Researcher: The target is the bacterial S23 ribosomal protein.

Target sequence: MKTDYKKTITYIQSKEIYQLTKEFTAKYLHPIKDSRLKDHMNSSARSMKQNLAEGAARIGLKDYIEFISFSRASGEELLEDYKDLAGDWNIKIVRSPFSSLPSSPSLPSFLNYMIDLTTRTNYLLDQQRRSLEKIFIEKGGFSENLAKKRREFRKY

Starting minibinder: MTKEELKKELDAVLYNIAKNDPEVFELYKEAKRENSKLKTVILLQMHATSEQAERGYKLLDEIDNA

Here is the predicted structure of the unmutated complex.
């Protein structure tokens, strides 16, 4: 059963994260002094989305699960960068009340929206991965090989 | 919560995801009839709001650990 990955909640949210991260870094990060951080944040956000597209292009469930894991890892890197900026700028991290970013947001509102959205998306990615892994193992196919890859991944 | 209480809560979440679209409701009925985790994940990934998906996944995890 192949689904259109572009309609999944994790892809939709990763696409929003990518678009808004480009806007955030362009507006608030200095193009020279912060160029490495800007590039890293934009690349991490892009990787969240692109890994889901790559995984969906794969035929097997095992490969799809693996690319979801890569997407979540990129999302955790991005989340750490946003949280570091909150600390650097003395902006209190609070739950965002918004279901979508309002027009002309303040910096604290934008930053907290991105922290909230990225946190929730990373949670959904991890839960999607865990659920699909359980389905894969329950089908009796690749339990030894999958467990081995998971142990190798978790060493770090 | 007991495992049965968690399953009832999950069913309520899935019903609310599916109740307003006949095609999605058919998927919900199939998922329930077949006890299909895969079709449950499809409901959460493709037809839920972010909040519904978060709730549904939390319940799935708690059921597995109950």
């Amino acid at each position: 059963m192949k689904t259109d990955y572009k309609k999944t909640i994790t892809y939709i949210q990763s696409k929003e994260i990518y678009q808004l991260t480009k806007e955030f870094t362009a507006k608030y990060l200095h193009p020279i002094k912060d160029s490495r951080l800007k590039d890293h944040m934009n690349s991490s956000a892009r990787s969240m989305k692109q890994n889901l597209a790559e995984g969906a292009a794969r035929i097997g469930l095992k490969d799809y699960i693996e690319f979801i894991s890569f997407s979540r890892a990129s999302g955790e890197e991005l989340l750490e960068d946003y949280k570091d900026l909150a600390g650097d700028w003395n902006i209190k991290i609070v739950r965002s009340p918004f279901s979508s970013l309002p027009s002309s947001p303040s910096l604290p509102s934008f930053l907290n929206y991105m922290i909230d959205l990225t946190t929730r998306t990373n949670y959904l990615l991890d839960q999607q991965r865990r659920s699909l892994e359980k389905i894969f193992i329950e089908k009796g196919g690749f339990s030894e090989n999958l467990a081995k890859k998971r142990r190798e991944f978790r060493k770090y | 919560m007991t495992k049965e209480e968690l399953k009832k809560e999950l069913d309520a979440v899935l019903y609310n995801i599916a109740k307003n679209d006949p095609e999605v409701f058919e998927l919900y009925k199939e998922a329930k009839r077949e006890n299909s985790k895969l079709k449950t994940v499809i409901l959460l990934q493709m037809h839920a709001t972010s909040e519904q998906a978060e709730r549904g996944y939390k319940l799935l995890d708690e059921i597995d650990n109950a």

All structures and binding outcomes here are computed, not measured.

For the first trial, indicate whether the binder mutation L44Q is predicted to raise, lower or preserve binding.

Modeller: It lowers predicted binding sharply. L44, on the binder's third helix, only grazes target I9, and the variant has no reliable docked structure. Contacts hardly explain this; perhaps leucine supports the binder's own fold.

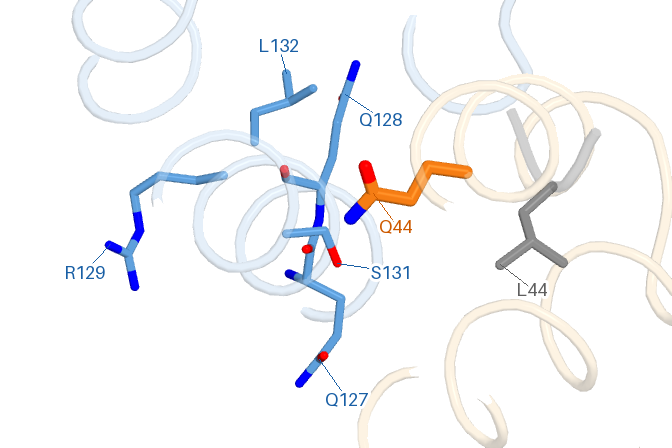
L44Q overlaid on the earlier pose near target Q128 and L132, with the old side chain gray, the new orange and target residues blue. Throughout, dashed lines are the polar contacts of just the one model drawn; the text goes by what most predictions agree on, which may be fewer bonds.

Researcher: Explain what Q45E+A53G+E54D does to modelled binding.

Modeller: It impairs it severely, leaving the pose uncertain. Binder Q45 rests against target T8 and Q128, hydrogen-bonds to T10 and pairs backbones with I9. On the fourth helix, A53 brushes target I9 and L124, while E54 lies against Y123 and L124 and forms a salt bridge with R120. Added charge, a flexible glycine or a shorter acid could each be responsible.

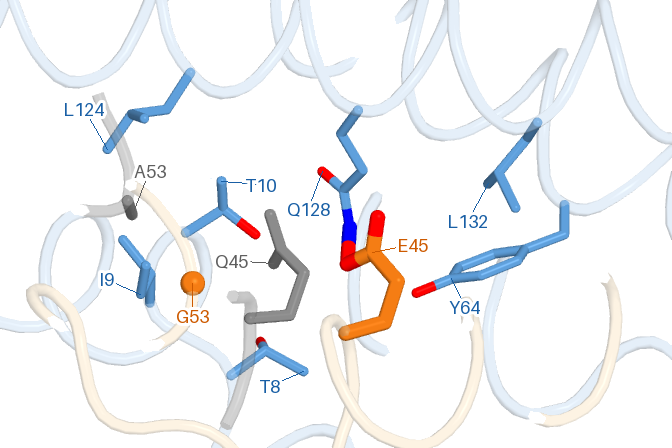
Q45E and A53G with target T8, I9, T10, L124 and Q128.

Researcher: What consequence does A53G+Y57Q+K58F have?

Modeller: Predicted binding becomes much weaker, without a dependable pose. Binder Y57 covers target L124, Q127 and Q128, whereas A53 and K58 make only glancing contact. Losing the ring is a plausible cause, but these mutations cannot be separated.

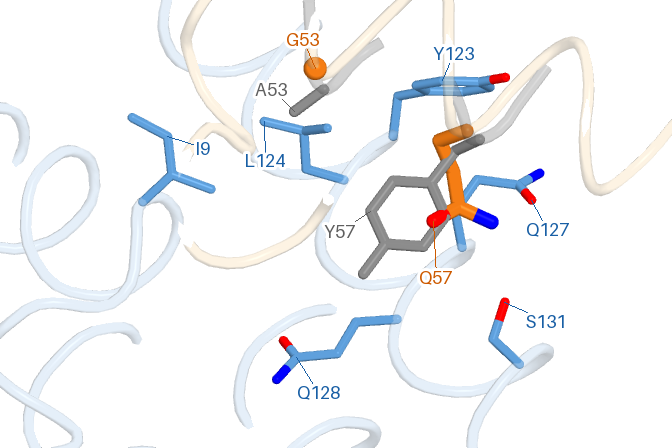
Y57Q and A53G overlaid on the earlier pose near target I9, L124 and Q127.

Researcher: Does L60K raise, lower or preserve binding?

Modeller: It raises predicted binding. Leucine, on the fourth helix, scarcely reaches target S131; lysine hydrogen-bonds to it, suggesting that a long donor suits this polar spot. Binder K37 and M46 also gain packing against target E138 and T8, respectively. This becomes the current lead.

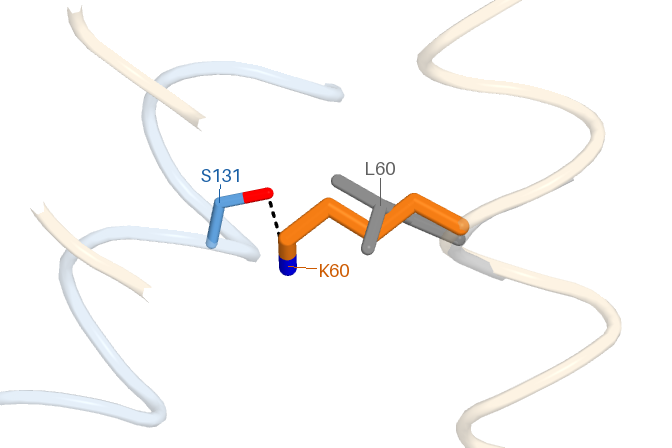
L60K beside target S131.

Researcher: Explain what K37R+M46Q+A48V does to the current lead.

Modeller: It greatly impairs modelled binding. On the third helix, arginine keeps lysine's salt bridge to target E138 but sits near the positive K134. Glutamine loosens methionine's packing against target T3, K7 and T8, and loop residue 48 still just brushes I9. Repulsion may contribute, though no mutation is isolated.

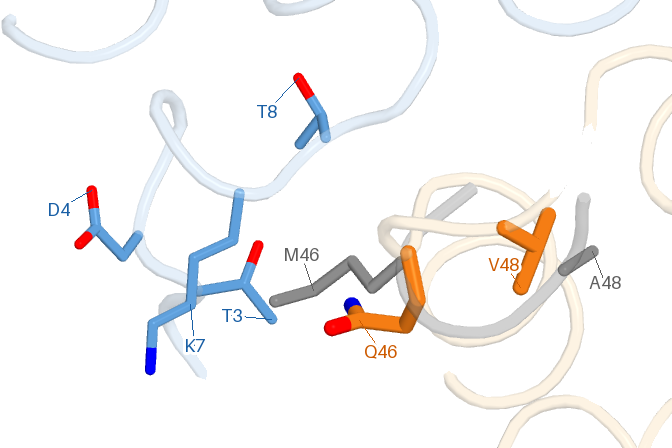
M46Q and A48V with target T3, D4, K7 and T8.

Researcher: What follows from Y57T?

Modeller: Predicted binding becomes far weaker, and no convincing pose emerges. Short, branched threonine probably cannot replace the ring's broad contact with target L124 and Q127.

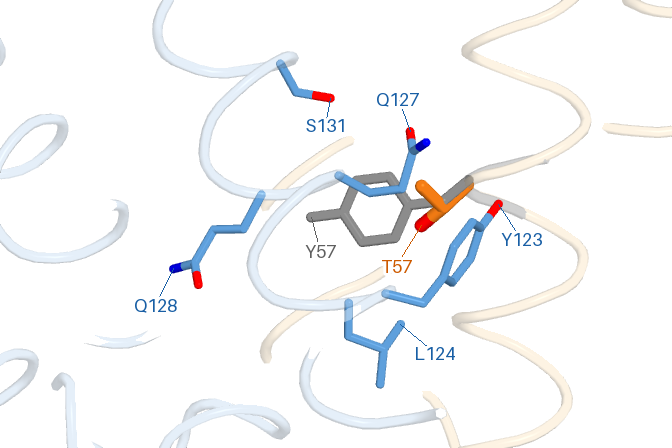
Y57T overlaid on the earlier pose near target L124, Q127 and Q128.

Researcher: Indicate whether K29E raises, lowers or preserves binding.

Modeller: It roughly preserves predicted binding. Neither residue at this second-helix position makes lasting target contact, which likely explains why reversing the charge matters little. The current lead keeps K29.

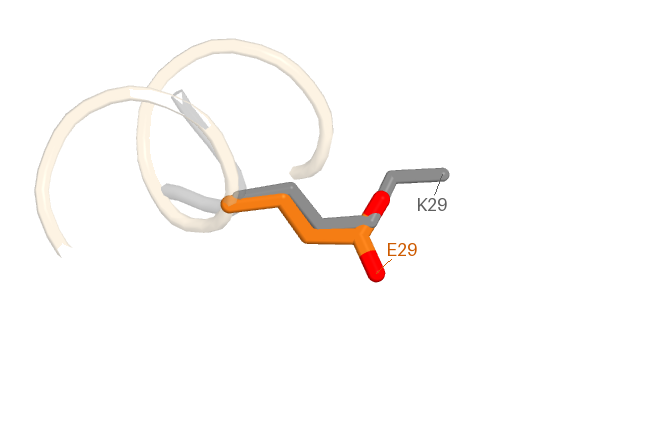
K29E, with no target residue close enough to draw.

Researcher: What does L38F do?

Modeller: It leaves modelled binding essentially unchanged. Leucine, on the third helix, sits against target I135; phenylalanine also reaches L132. This hydrophobic patch seems to accept the larger group without rewarding it, so L38 stays.

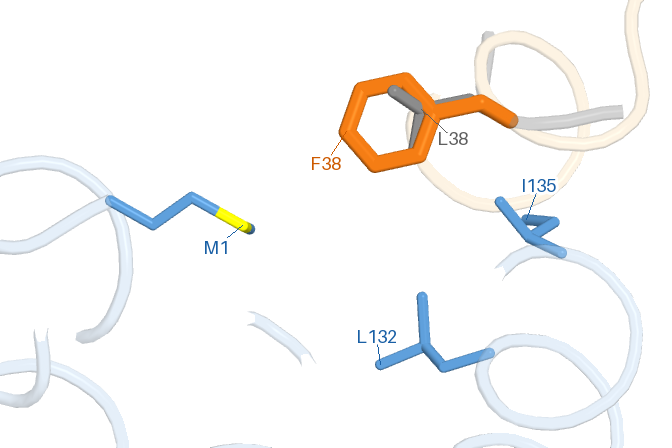
L38F with target M1, L132 and I135.

Researcher: What consequence does A53V have?

Modeller: Predicted binding becomes much weaker, although valine presses against target I9 and L124, which alanine only skims. More contact need not help: valine may crowd a tight space, and its branching suits helices less well.

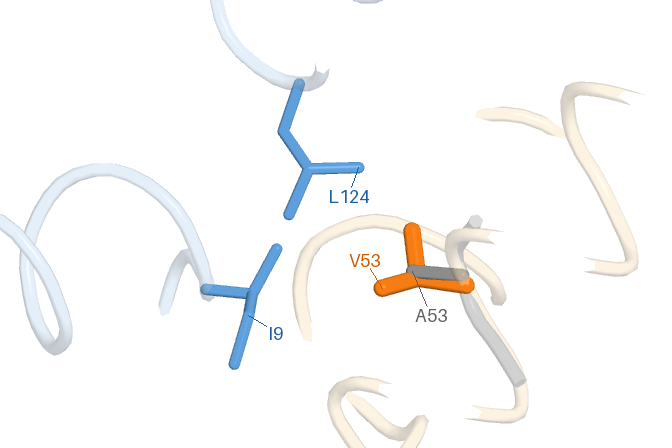
A53V with target I9 and L124.

Researcher: Does S50D raise, lower or preserve binding?

Modeller: It lowers predicted binding steeply. Serine, on the fourth helix, hydrogen-bonds to target Q13 and R120. Aspartate instead touches I9 and forms a salt bridge with R120, while binder E54 loses its own bridge there and Q45 loses contact with target T8. The new acid may compete with E54 while giving up the Q13 bond.

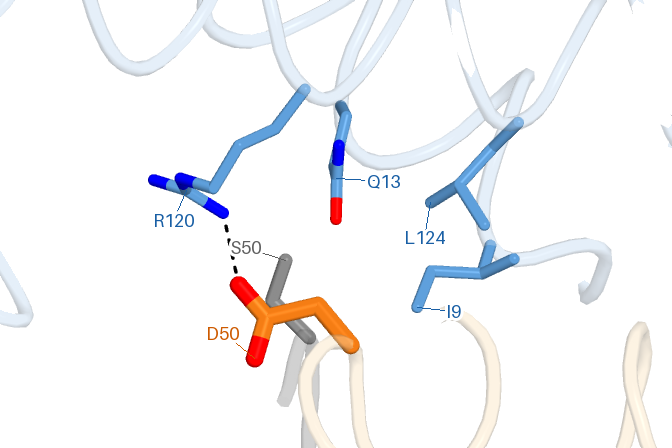
S50D with target I9, Q13, R120 and L124.

Researcher: Explain the effect of Y57S.

Modeller: It badly impairs modelled binding. Serine retains contact with target Q127 but loses L124, and binder Q45 lets go of target T8 and T10, despite some new packing elsewhere. The ring may help seat both contacting helices.

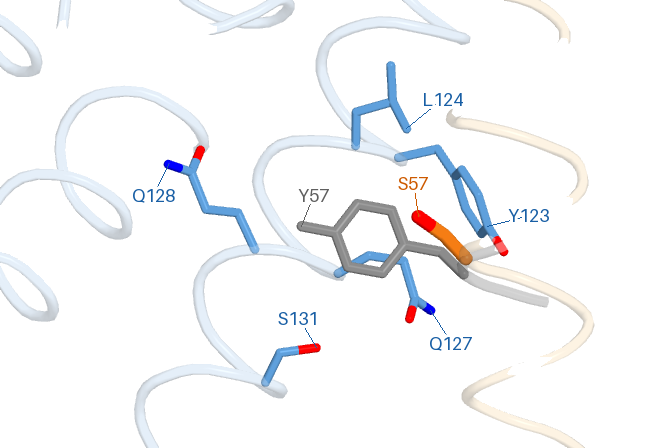
Y57S with target L124, Q127 and Q128.

Researcher: What follows from A53W?

Modeller: Predicted binding becomes far weaker, with no trustworthy pose. Together with valine's result, this suggests that the space by target I9 and L124 has room for little beyond alanine's methyl group.

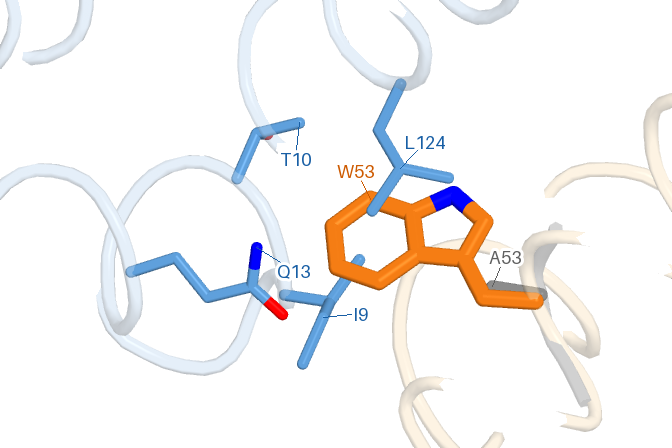
A53W overlaid on the earlier pose near target I9, Q13 and L124.

Researcher: Indicate whether Q45W+S50E+Y57L raises, lowers or preserves binding.

Modeller: It lowers predicted binding greatly, and the placement becomes unreliable. The binder loses the amide near target T10, gains an acid near R120 and gives up the ring over L124. Any of these might be the cause.

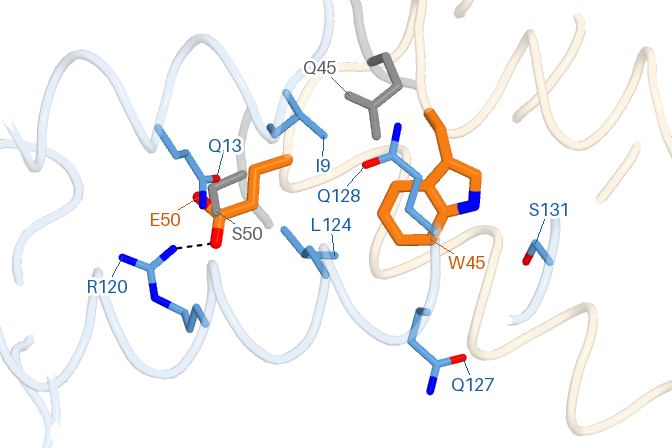
Q45W and S50E with target I9, Q13, R120 and Q128.

Researcher: Explain what E54P+D61N+D64N does.

Modeller: It severely impairs modelled binding, and no credible complex forms. These fourth-helix acids pair with target R120, R130 and K134, respectively. All their charges disappear, and proline may also disrupt the helix, so the blame cannot be apportioned.

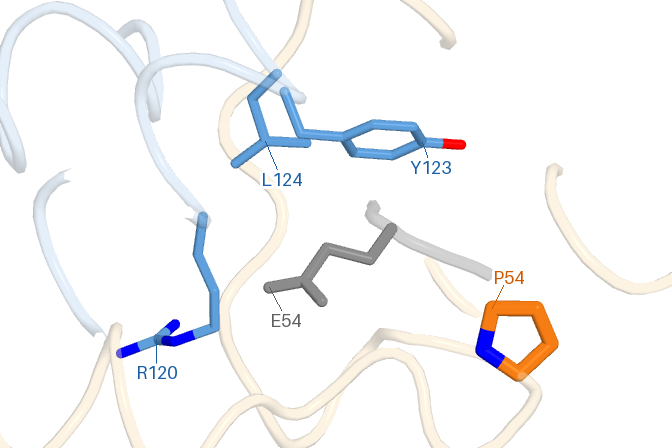
E54P overlaid on the earlier pose near target R120, Y123 and L124.

Researcher: What consequence does K37E+I42Q+M46Q have?

Modeller: Predicted binding becomes stronger, making this the current lead. Binder residue 37 stays against target I135 and switches its salt bridge from E138 to K134, though it now lies near E138's like charge. Residue 42, also on the third helix, gives up contact with target M1, and residue 46 keeps K7 and T8 but loses T3. Pairing with K134 may help, but no mutation earns the credit alone. M46Q also featured in a much weaker combination, so its companions evidently matter.

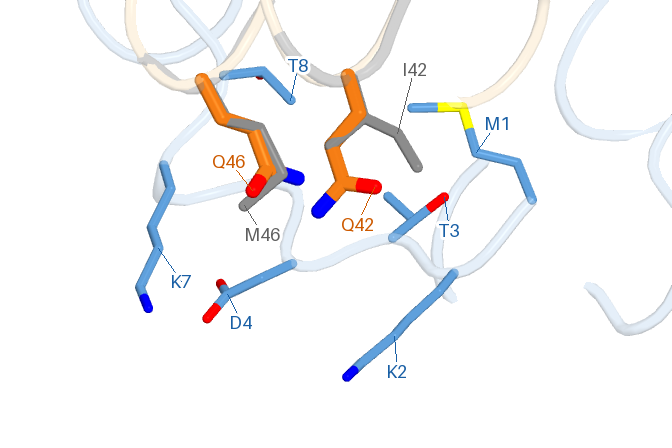
M46Q and I42Q with target M1, T3, K7 and T8.

Researcher: Does S50Q raise, lower or preserve binding?

Modeller: It raises predicted binding. Glutamine keeps serine's hydrogen bonds to target Q13 and R120 and also nestles against both, while binder E51 gains a salt bridge to R120. Unlike aspartate, the longer, neutral amide appears to add contact without displacing the neighbouring acid. It joins the current lead.

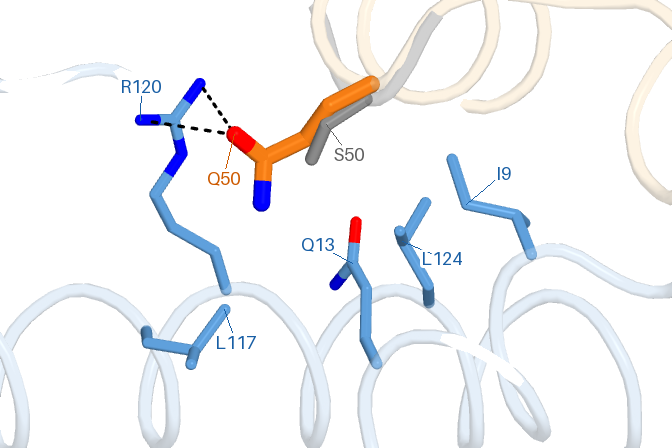
S50Q with target Q13, L117 and R120.

Researcher: Explain what Y57K does.

Modeller: It strongly impairs modelled binding and leaves the pose unresolved, so Y57 stays. Lysine is long, but its flexible, charged chain is probably a poor substitute for a flat ring over target L124, Q127 and Q128.

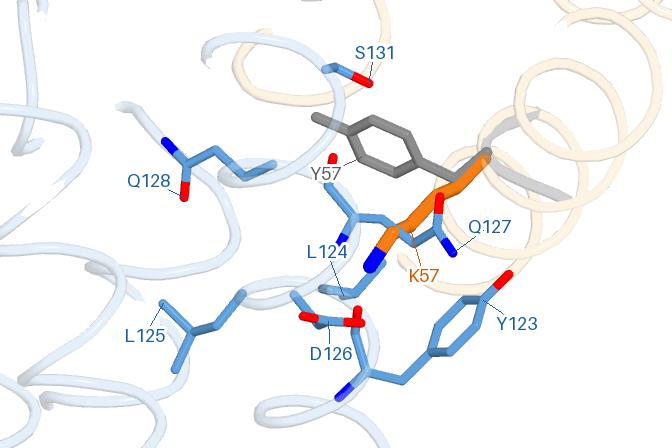
Y57K overlaid on the earlier pose near target L124, Q127 and Q128.

Researcher: Which design is best overall?

Modeller: The one carrying K37E+I42Q+M46Q+S50Q+L60K. It is predicted to bind far better than the starting design, with a confidently modelled interface.

Final sequence: MTKEELKKELDAVLYNIAKNDPEVFELYKEAKRENSELKTVQLLQQHATQEQAERGYKLKDEIDNA

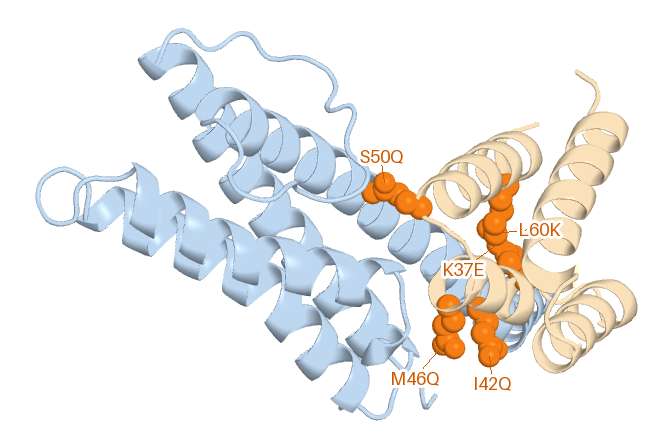
The final complex, with the target pale blue, the binder pale orange and side chains that differ from the start as orange spheres.

Researcher: What does this target want from a binder?

Modeller: The predictions favor two contacting helices with a closely fitted centre: tyrosine at binder position 57 over target L124, Q127 and Q128, and alanine at 53 beside I9. Leucine at 44 is worth keeping despite its slight contact, and either leucine or phenylalanine at 38 suits target I135.

Around these, they favor hydrogen-bonding side chains: glutamine at 50 for target Q13 and R120, lysine at 60 for S131, and glutamine at 45 along T8 to T10. The best design also sets acids against the target's positive residues, with 51 and 54 at R120, 61 at R130, and 37 and 64 at K134. Evidence for those acids and for binder Q45 rests on contacts and combined mutations, so it is less certain.

The predictions argue against replacing the ring at 57, enlarging 53, putting glutamine at 44 or placing aspartate at 50.